# Binding the peptidase A2 domain-containing protein from Paenibacillus

The site on this Paenibacillus peptidase A2 domain-containing protein mixes hydrophobic side chains with aspartates and glutamates, spread over helix, strand and loop. A binder has to cover the nonpolar surface without burying carboxylates or backbone groups that then have no partner. The binder here is a 112-residue nanobody. All structures and effects on binding are computed, and none has been checked by experiment.

Target: MKLNMIYGLPFVDAVFSHRGKEITVSNVLIDTGSATTLLSAEIALELGLEPELTDTIQTMRGVGGKEFVYEKNLDKLTLDSASILEYTIQIGDMDYGIHINAIIGTDFLTNAKIVVDLSELEIYVKVK

Starting nanobody: EVQLVESGGGLVQAGGSLRLSCVASGIDIEGSIMAWYRQPPGNERDWVATIWSSTTLYADSVKGRFTVSRDNAKNTLYLQMNSLEPEDTATYYCWDFANRIWGQGTLVTVSS

Backbone model:
Amino acid sequence: MKLNMIYGLPFVDAVFSHRGKEITVSNVLIDTGSATTLLSAEIALELGLEPELTDTIQTMRGVGGKEFVYEKNLDKLTLDSASILEYTIQIGDMDYGIHINAIIGTDFLTNAKIVVDLSELEIYVKVK
Amino acid sequence: EVQLVESGGGLVQAGGSLRLSCVASGIDIEGSIMAWYRQPPGNERDWVATIWSSTTLYADSVKGRFTVSRDNAKNTLYLQMNSLEPEDTATYYCWDFANRIWGQGTLVTVSS
């Protein structure tokens, strides 16, 4: 899968599936500096992942300060040829000063065995 | 101690407007995930709107009529309600997701 380099950052498309709905999400940042995978609150609402009173709230710390997110169990997340079922993601407002719809963190990249090749500007699933 | 206090409810005719306030103390609401819920008489609490720093989400039943906002300097969450309908009659509560606390509620009655 080719990387789309925007402002020097690696973006891809990814497919988020929940309750029989499937959305191909653009402007998904590949971020090896994030331990977790995040989806924008606006797109999460379209998938039926609205905030609920019992949702777990997490505080995230980044270079820009504190951020509050809620956690949801997504039915499926697909990146390139890899899919993970019943995947816990975080939902946030994605107010980073650039257009980001989701962040794929090291949690997903390691579990899905994704290789990020910045020399060829692509990602792929590692084959033995 | 953490407290949320709602105000601004009252009796209004259909088509009218109200602005609700939720004043927070003991927490800083800047950057927090906060929401408005409402409880119609004899019913469960329904989600109305949620706000982050810059992102807002609305239930379909209020989209285009209600606007959630916050004033960080006053530590206050607002709900601007326009084009009110009798179905909007409820006790309105603010909610802070991180601390899992409710305010006392403010009653809105919309007459036909």

Numbering runs sequentially along each chain and follows no antibody scheme. Every mutation is in the binder, and each mutant is made from and compared with the incumbent, the best design so far.

At the outset, binder framework residues Y37 and W102 join W95 of CDR3 around target L53. CDR2 faces the helix bearing target A41 and L45 and reaches target D93 and D95, while CDR1 and CDR3 meet the strand residues around target I57 and F68.

## I33->L

From what the model says, I33->L likely has little effect on binding. The CDR1 isoleucine rests on target F68 and V69, whereas leucine only grazes target I57, F68 and Y70. The isomers are similarly hydrophobic, which may explain why the shift matters so little. The starting design remains the incumbent.

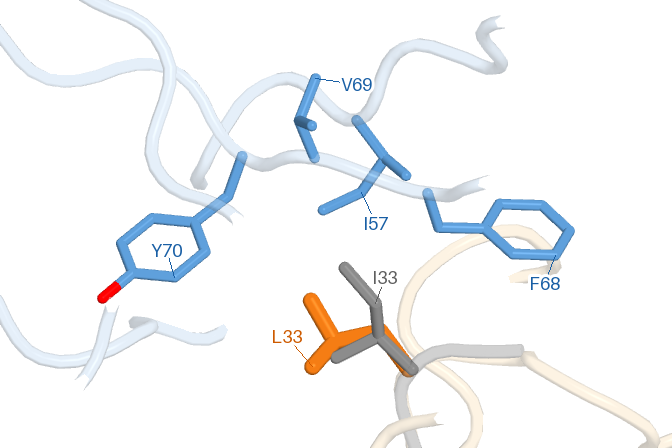
I33->L beside target I57, F68, V69 and Y70, with the old side chain gray, the new one orange and the target's residues blue. Dashes in these pictures mark polar contacts in a single prediction; some don't hold up in repeat predictions, and the text doesn't count them.

## T50->M

Predicted binding with T50->M holds. Threonine and methionine at this CDR2 position both lie against target P51. The longer, more hydrophobic chain finds no additional partner, and the mutation is not kept.

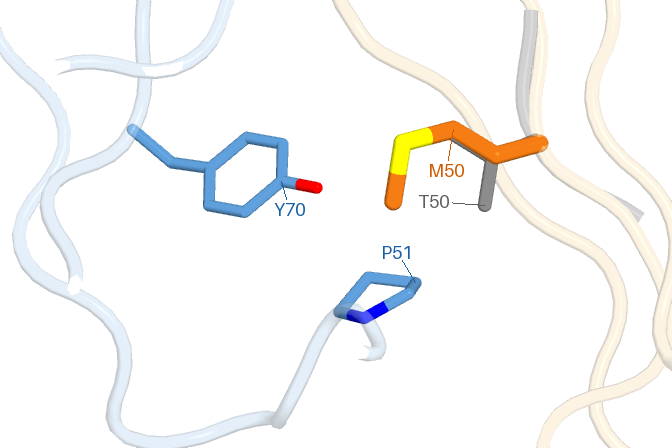
T50->M with target P51 and Y70.

## I33->R

On this prediction, I33->R would make binding much weaker. The mutant has no reliable pose, so there are no new contacts to read. Isoleucine covers target F68 and V69, and a plausible inference is that this nonpolar patch cannot compensate for removing water from a charged group.

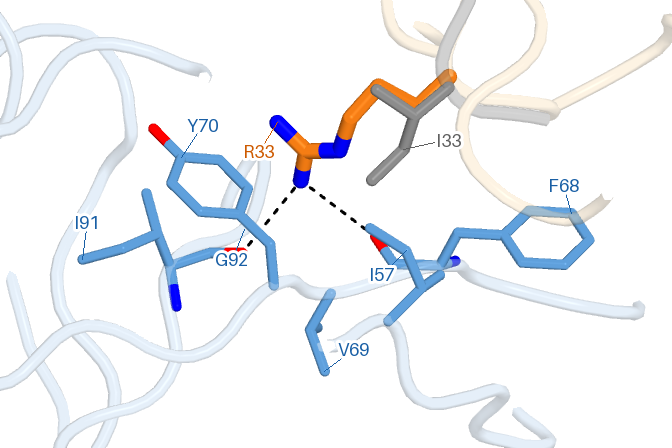
I33->R with target I57, F68, V69, Y70, I91 and G92.

## L57->R

Once L57->R is introduced, the modelled interaction with the target persists at about the same strength. The CDR2 leucine lies on target A41 and L45. Arginine keeps L45, presumably through its aliphatic stem, and forms a salt bridge with target E50.

Elsewhere, binder S32 gains target F68, binder S53 hydrogen-bonds to target D93, and binder F97 reaches target E52. In exchange, binder W47, T50 and S54 lose their packing or hydrogen bond with target L45, P51 and D95, respectively. Gains and losses seem to cancel, and leucine stays.

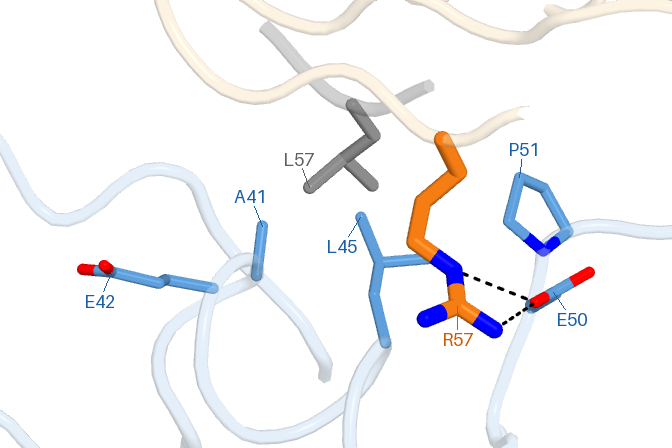
L57->R with target A41, E42, L45, E50 and P51.

## Y58->F

The model suggests that Y58->F leaves binding essentially unchanged. This CDR2 tyrosine only brushes target L45, and phenylalanine makes no lasting contact. The hydroxyl appears to matter little at the edge of the site, and the incumbent stands.

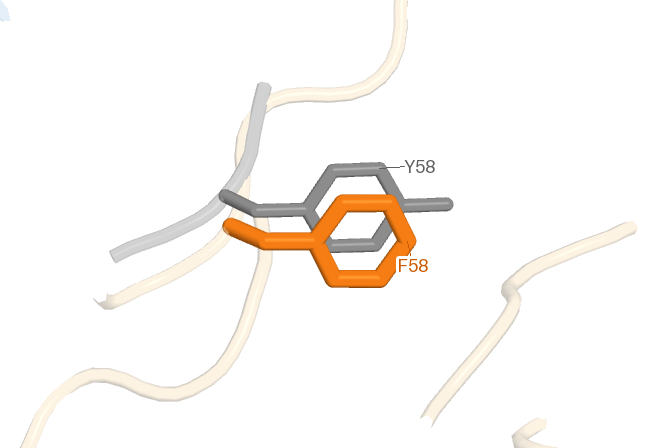
Y58->F, with no target residue near enough to be drawn.

## L57->V

Predicted binding with L57->V worsens, and the complex is not placed with confidence. Valine is a carbon shorter than leucine and branches next to the backbone. Since both leucine and arginine reach target L45, the likely problem is that valine falls short of the helix.

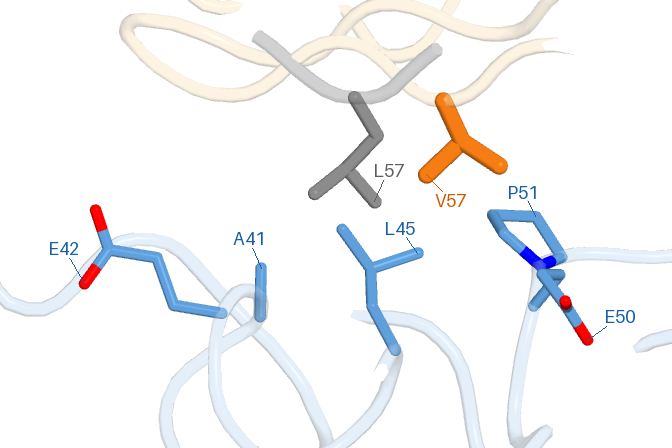
L57->V with target A41, E42, L45, E50 and P51.

## F97->I + R100->M

On this prediction, F97->I + R100->M would weaken binding greatly, leaving no dependable pose. In the incumbent's CDR3, F97 lies against target P51 and I57, and R100 hydrogen-bonds to the backbone of target L53 and D55. The pair removes both an aromatic ring and a hydrogen-bond donor, and this mutant cannot tell their costs apart.

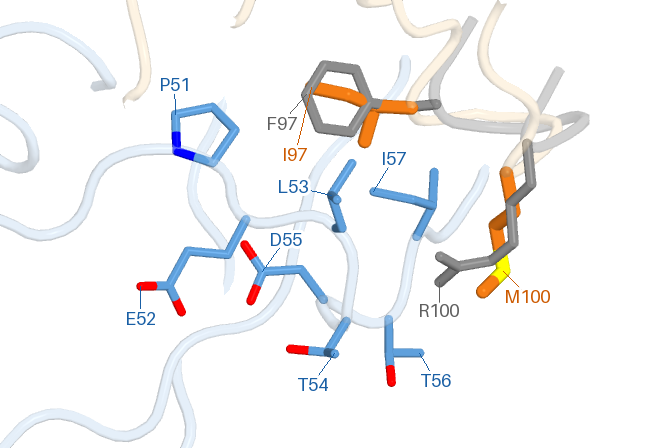
F97->I + R100->M with target P51, E52, L53, T54, D55, T56 and I57.

## S32->A

Once S32->A is introduced, the computed interaction stays about as it is. Either residue at this CDR1 position makes only glancing contact with target F68. Binder F97 picks up target E52, while binder W47 loses target L45, binder L57 loses target A41, and binder S54 loses its hydrogen bond to target D95. The contacts do not explain why these losses cost so little. Serine stays.

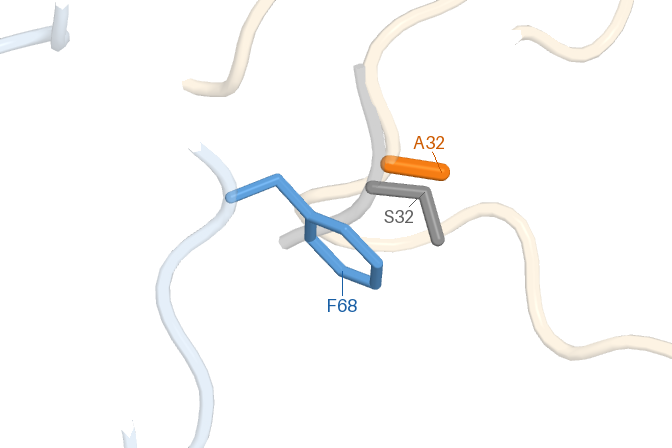
S32->A with target F68.

## I33->R + S54->Y

From what the model says, I33->R + S54->Y likely diminishes binding severely, and no trustworthy pose emerges. Binder I33 normally covers target F68 and V69, and S54 in CDR2 touches and hydrogen-bonds to target D95. I33->R alone already gives a large predicted loss, so all that can be said of the tyrosine is that it does not rescue it.

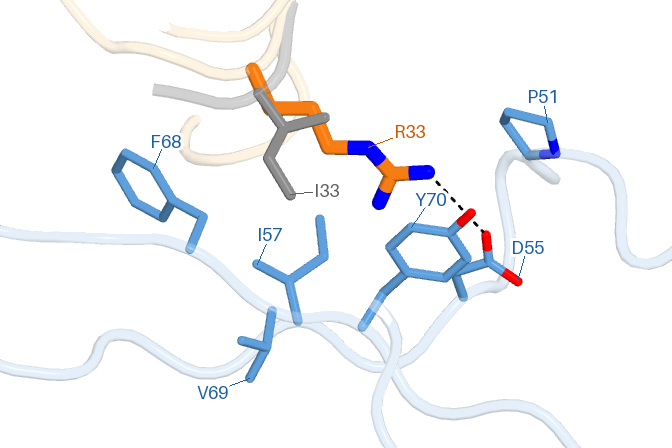
I33->R, from the double mutant, with target P51, D55, I57, F68, V69 and Y70.

## R100->N

Predicted binding with R100->N worsens sharply, and the pose becomes uncertain. Arginine reaches the backbone of target L53 and D55 with a long chain ending in hydrogen-bond donors. Asparagine can donate too, but it is much shorter and uncharged. Reach, perhaps helped by positive charge near an acidic loop, seems to matter. That would also fit the earlier double mutant, whose methionine has length but neither donors nor charge.

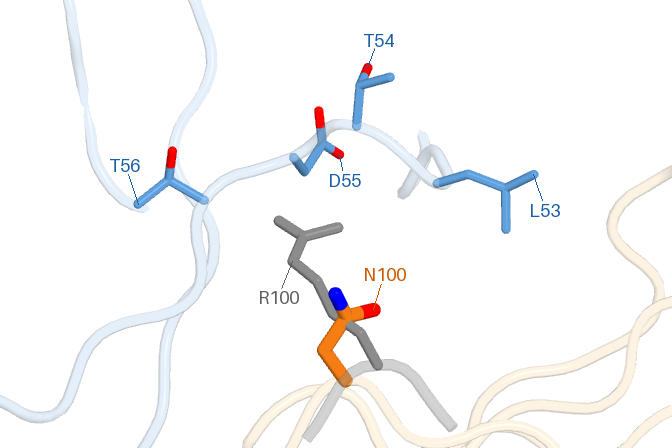
R100->N with target L53, T54, D55 and T56.

## F97->Y

On this prediction, F97->Y would make binding stronger, and the mutant becomes the incumbent. Both rings sit against target P51 and I57, and the added hydroxyl has no identified hydrogen-bond partner. A polar tip may suit the edge of an acidic loop, but the contacts at this position do not explain the gain.

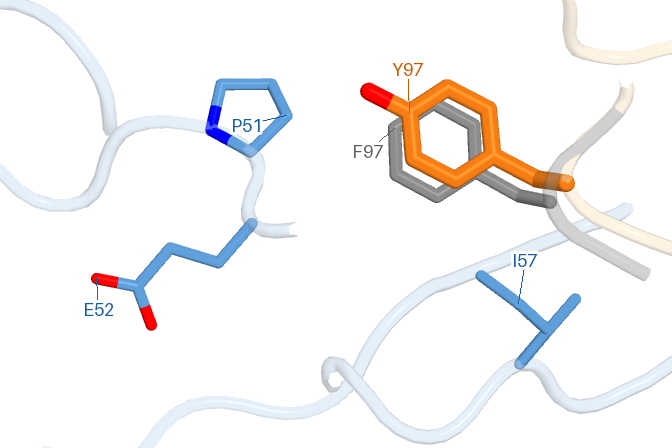
F97->Y with target P51, E52 and I57.

## L57->V on the Y97 background

Once L57->V is introduced here, the modelled interaction weakens greatly and again lacks a reliable pose. In this incumbent, leucine spans target A41, E42, L45 and P51. The drop is larger than before, possibly because there is now more packing for the shorter side chain to forfeit. Leucine is retained.

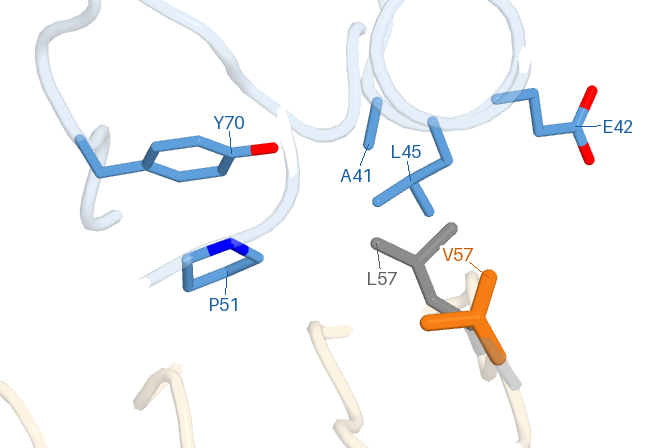
L57->V with target A41, E42, L45, P51 and Y70.

## W52->L

From what the model says, W52->L likely enhances binding by a large margin, and it is carried forward. The CDR2 tryptophan contacts target A41, Y70 and D93 and hydrogen-bonds to the backbone of target F68. Leucine gives up that bond, keeps A41 and Y70, and lies against target G92.

Binder S53 gains a backbone hydrogen bond to target D93, binder Y97 gains target E52, and binder A98 gains target I57, while binder S54 lets go of target D95. The smaller side chain may allow CDR2 to settle closer to the target, which would be worth more than the indole's hydrogen bond.

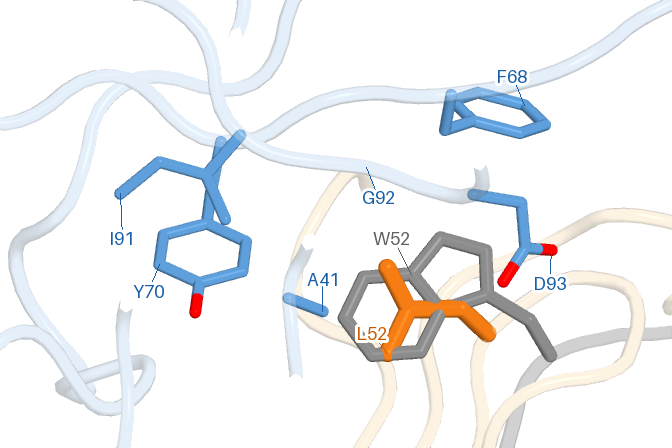
W52->L with target A41, F68, Y70, I91, G92 and D93.

## S54->N

Predicted binding with S54->N holds. Both residues make a backbone hydrogen bond to target D93, and asparagine adds a bond to target D95. An exposed hydrogen bond often just replaces one made with water, which may be why this one brings no clear gain. The incumbent keeps serine.

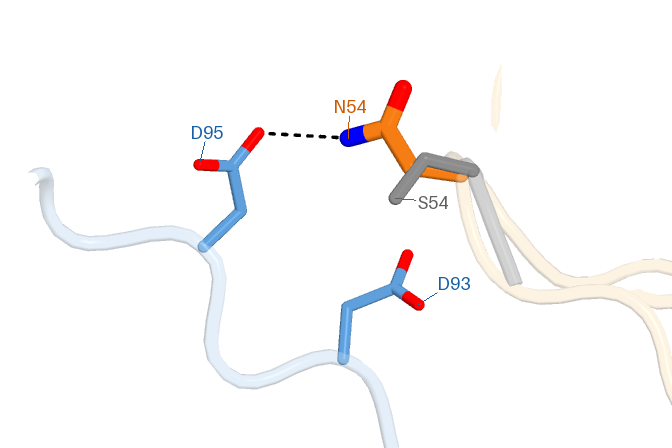
S54->N with target D93 and D95.

## T55->I

On this prediction, T55->I would make binding weaker, so it is dropped. The CDR2 threonine rests on target E42 and hydrogen-bonds to target D93 through both backbone and side chain. Isoleucine only presses against target A41 and D93, and binder L52 also comes into contact with D93. The likely cost is surrounding a carboxylate with hydrocarbon while removing its hydrogen-bond partners.

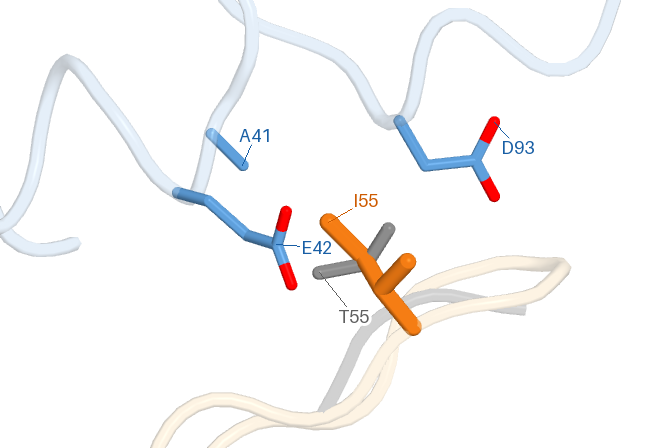
T55->I with target A41, E42 and D93.

## I33->L + A98->V

Once I33->L + A98->V is introduced, the computed interaction strengthens, giving a new incumbent. Binder position 33 moves from target F68 and V69 to I57 and F68, while position 98 in CDR3 moves from target I57 to F68. The two side chains may together cover this hydrophobic patch more snugly. I33->L alone is neutral on the starting design, but the background has changed and A98->V is never tested alone, so the credit belongs to the pair.

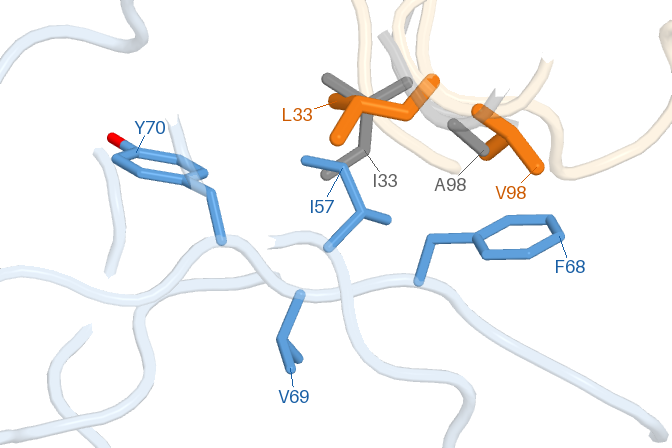
I33->L + A98->V with target I57, F68, V69 and Y70.

## L52->A + T55->S

The model suggests that L52->A + T55->S diminishes binding substantially. Leucine lies on target A41 and G92, whereas alanine only skims target D93. Serine keeps a side-chain hydrogen bond to D93 but loses threonine's backbone bond and its contact with target E42. Binder L33 also slips off target I57. Trimming both side chains probably leaves CDR2 loosely packed, though neither mutation can be blamed separately. The incumbent stands.

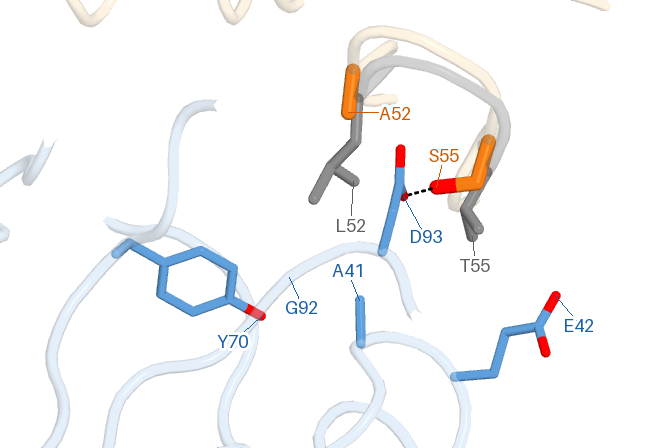
L52->A + T55->S with target A41, E42, Y70, G92 and D93.

## Y97->F

Predicted binding with Y97->F worsens. Phenylalanine keeps target P51 and I57 and adds target E52, but binder L33 leaves target I57 and F68 for Y70. Tyrosine is thus preferred on two backgrounds and is kept. Its hydroxyl may influence how neighboring residues sit, though no direct bond accounts for the preference.

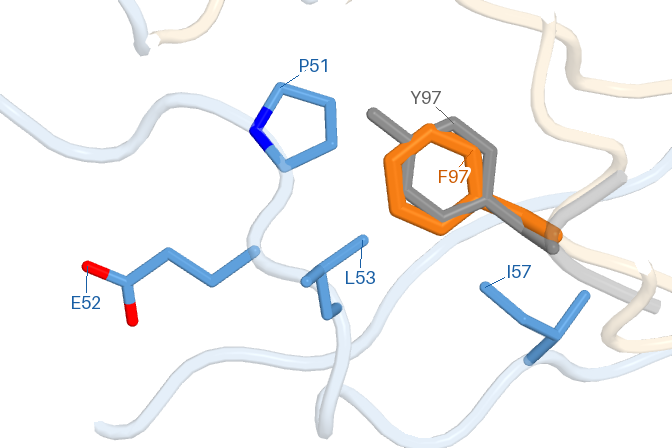
Y97->F with target P51, E52, L53 and I57.

## L52->Y

On this prediction, L52->Y would make binding far weaker. Tyrosine keeps target G92 and adds target Y70 and D93 but loses target A41, and binder S53 loses its backbone hydrogen bond to D93. That bond is also absent with tryptophan, which suggests that a large ring here holds CDR2 away from the aspartate. Leucine stays.

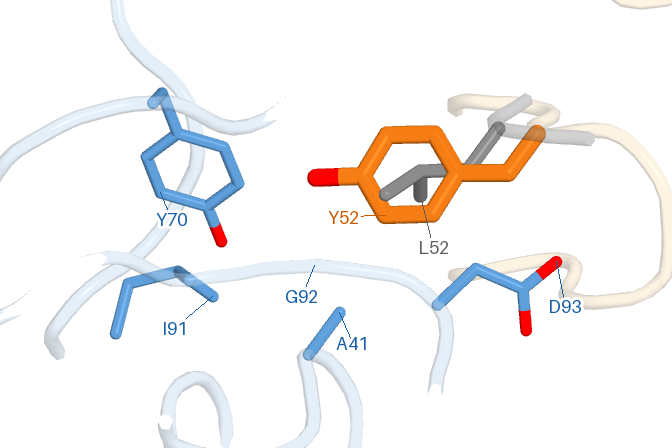
L52->Y with target A41, Y70, I91, G92 and D93.

## The resulting design

The best design overall carries I33->L + W52->L + F97->Y + A98->V. It is predicted to bind far better than the starting nanobody, and its interface is modelled with confidence.

Final nanobody: EVQLVESGGGLVQAGGSLRLSCVASGIDIEGSLMAWYRQPPGNERDWVATILSSTTLYADSVKGRFTVSRDNAKNTLYLQMNSLEPEDTATYYCWDYVNRIWGQGTLVTVSS

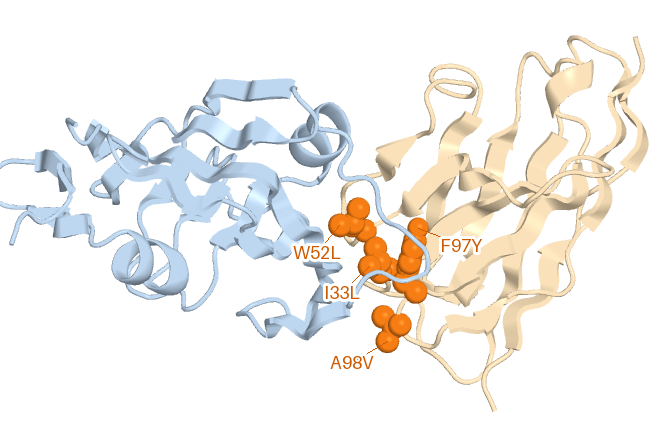
The final complex, with the target pale blue, the binder pale orange and the side chains that differ from the start as orange spheres.

## What this target wants from a binder

The predictions favor well-fitted hydrophobic side chains over the nonpolar patches. Binder position 52 does best with leucine against target A41 and G92. Position 57 needs enough length to reach target L45, with leucine suitable and arginine tolerated. Leucine at 33 and valine at 98 work as a pair over target I57 and F68, and position 97 prefers tyrosine against target P51 and I57. Binder Y37, W95 and W102 surround target L53, and binder W47 covers target L45, E50 and P51, though none of these aromatics is tested by mutation.

On the polar side, the predictions favor keeping binder S53, S54 and T55 hydrogen-bonded to target D93, and binder R100 donating to the backbone of target L53. The substitutions tried at binder positions 32, 50, 54 and 58 make little difference on their own, and neither an added salt bridge nor an extra bond to target D95 brings a net gain.

The binder changes that the predictions disfavor are arginine at 33, large aromatics at 52, isoleucine at 55, valine at 57, asparagine at 100, shrinking 52 and 55 together, and making 97 and 100 both aliphatic.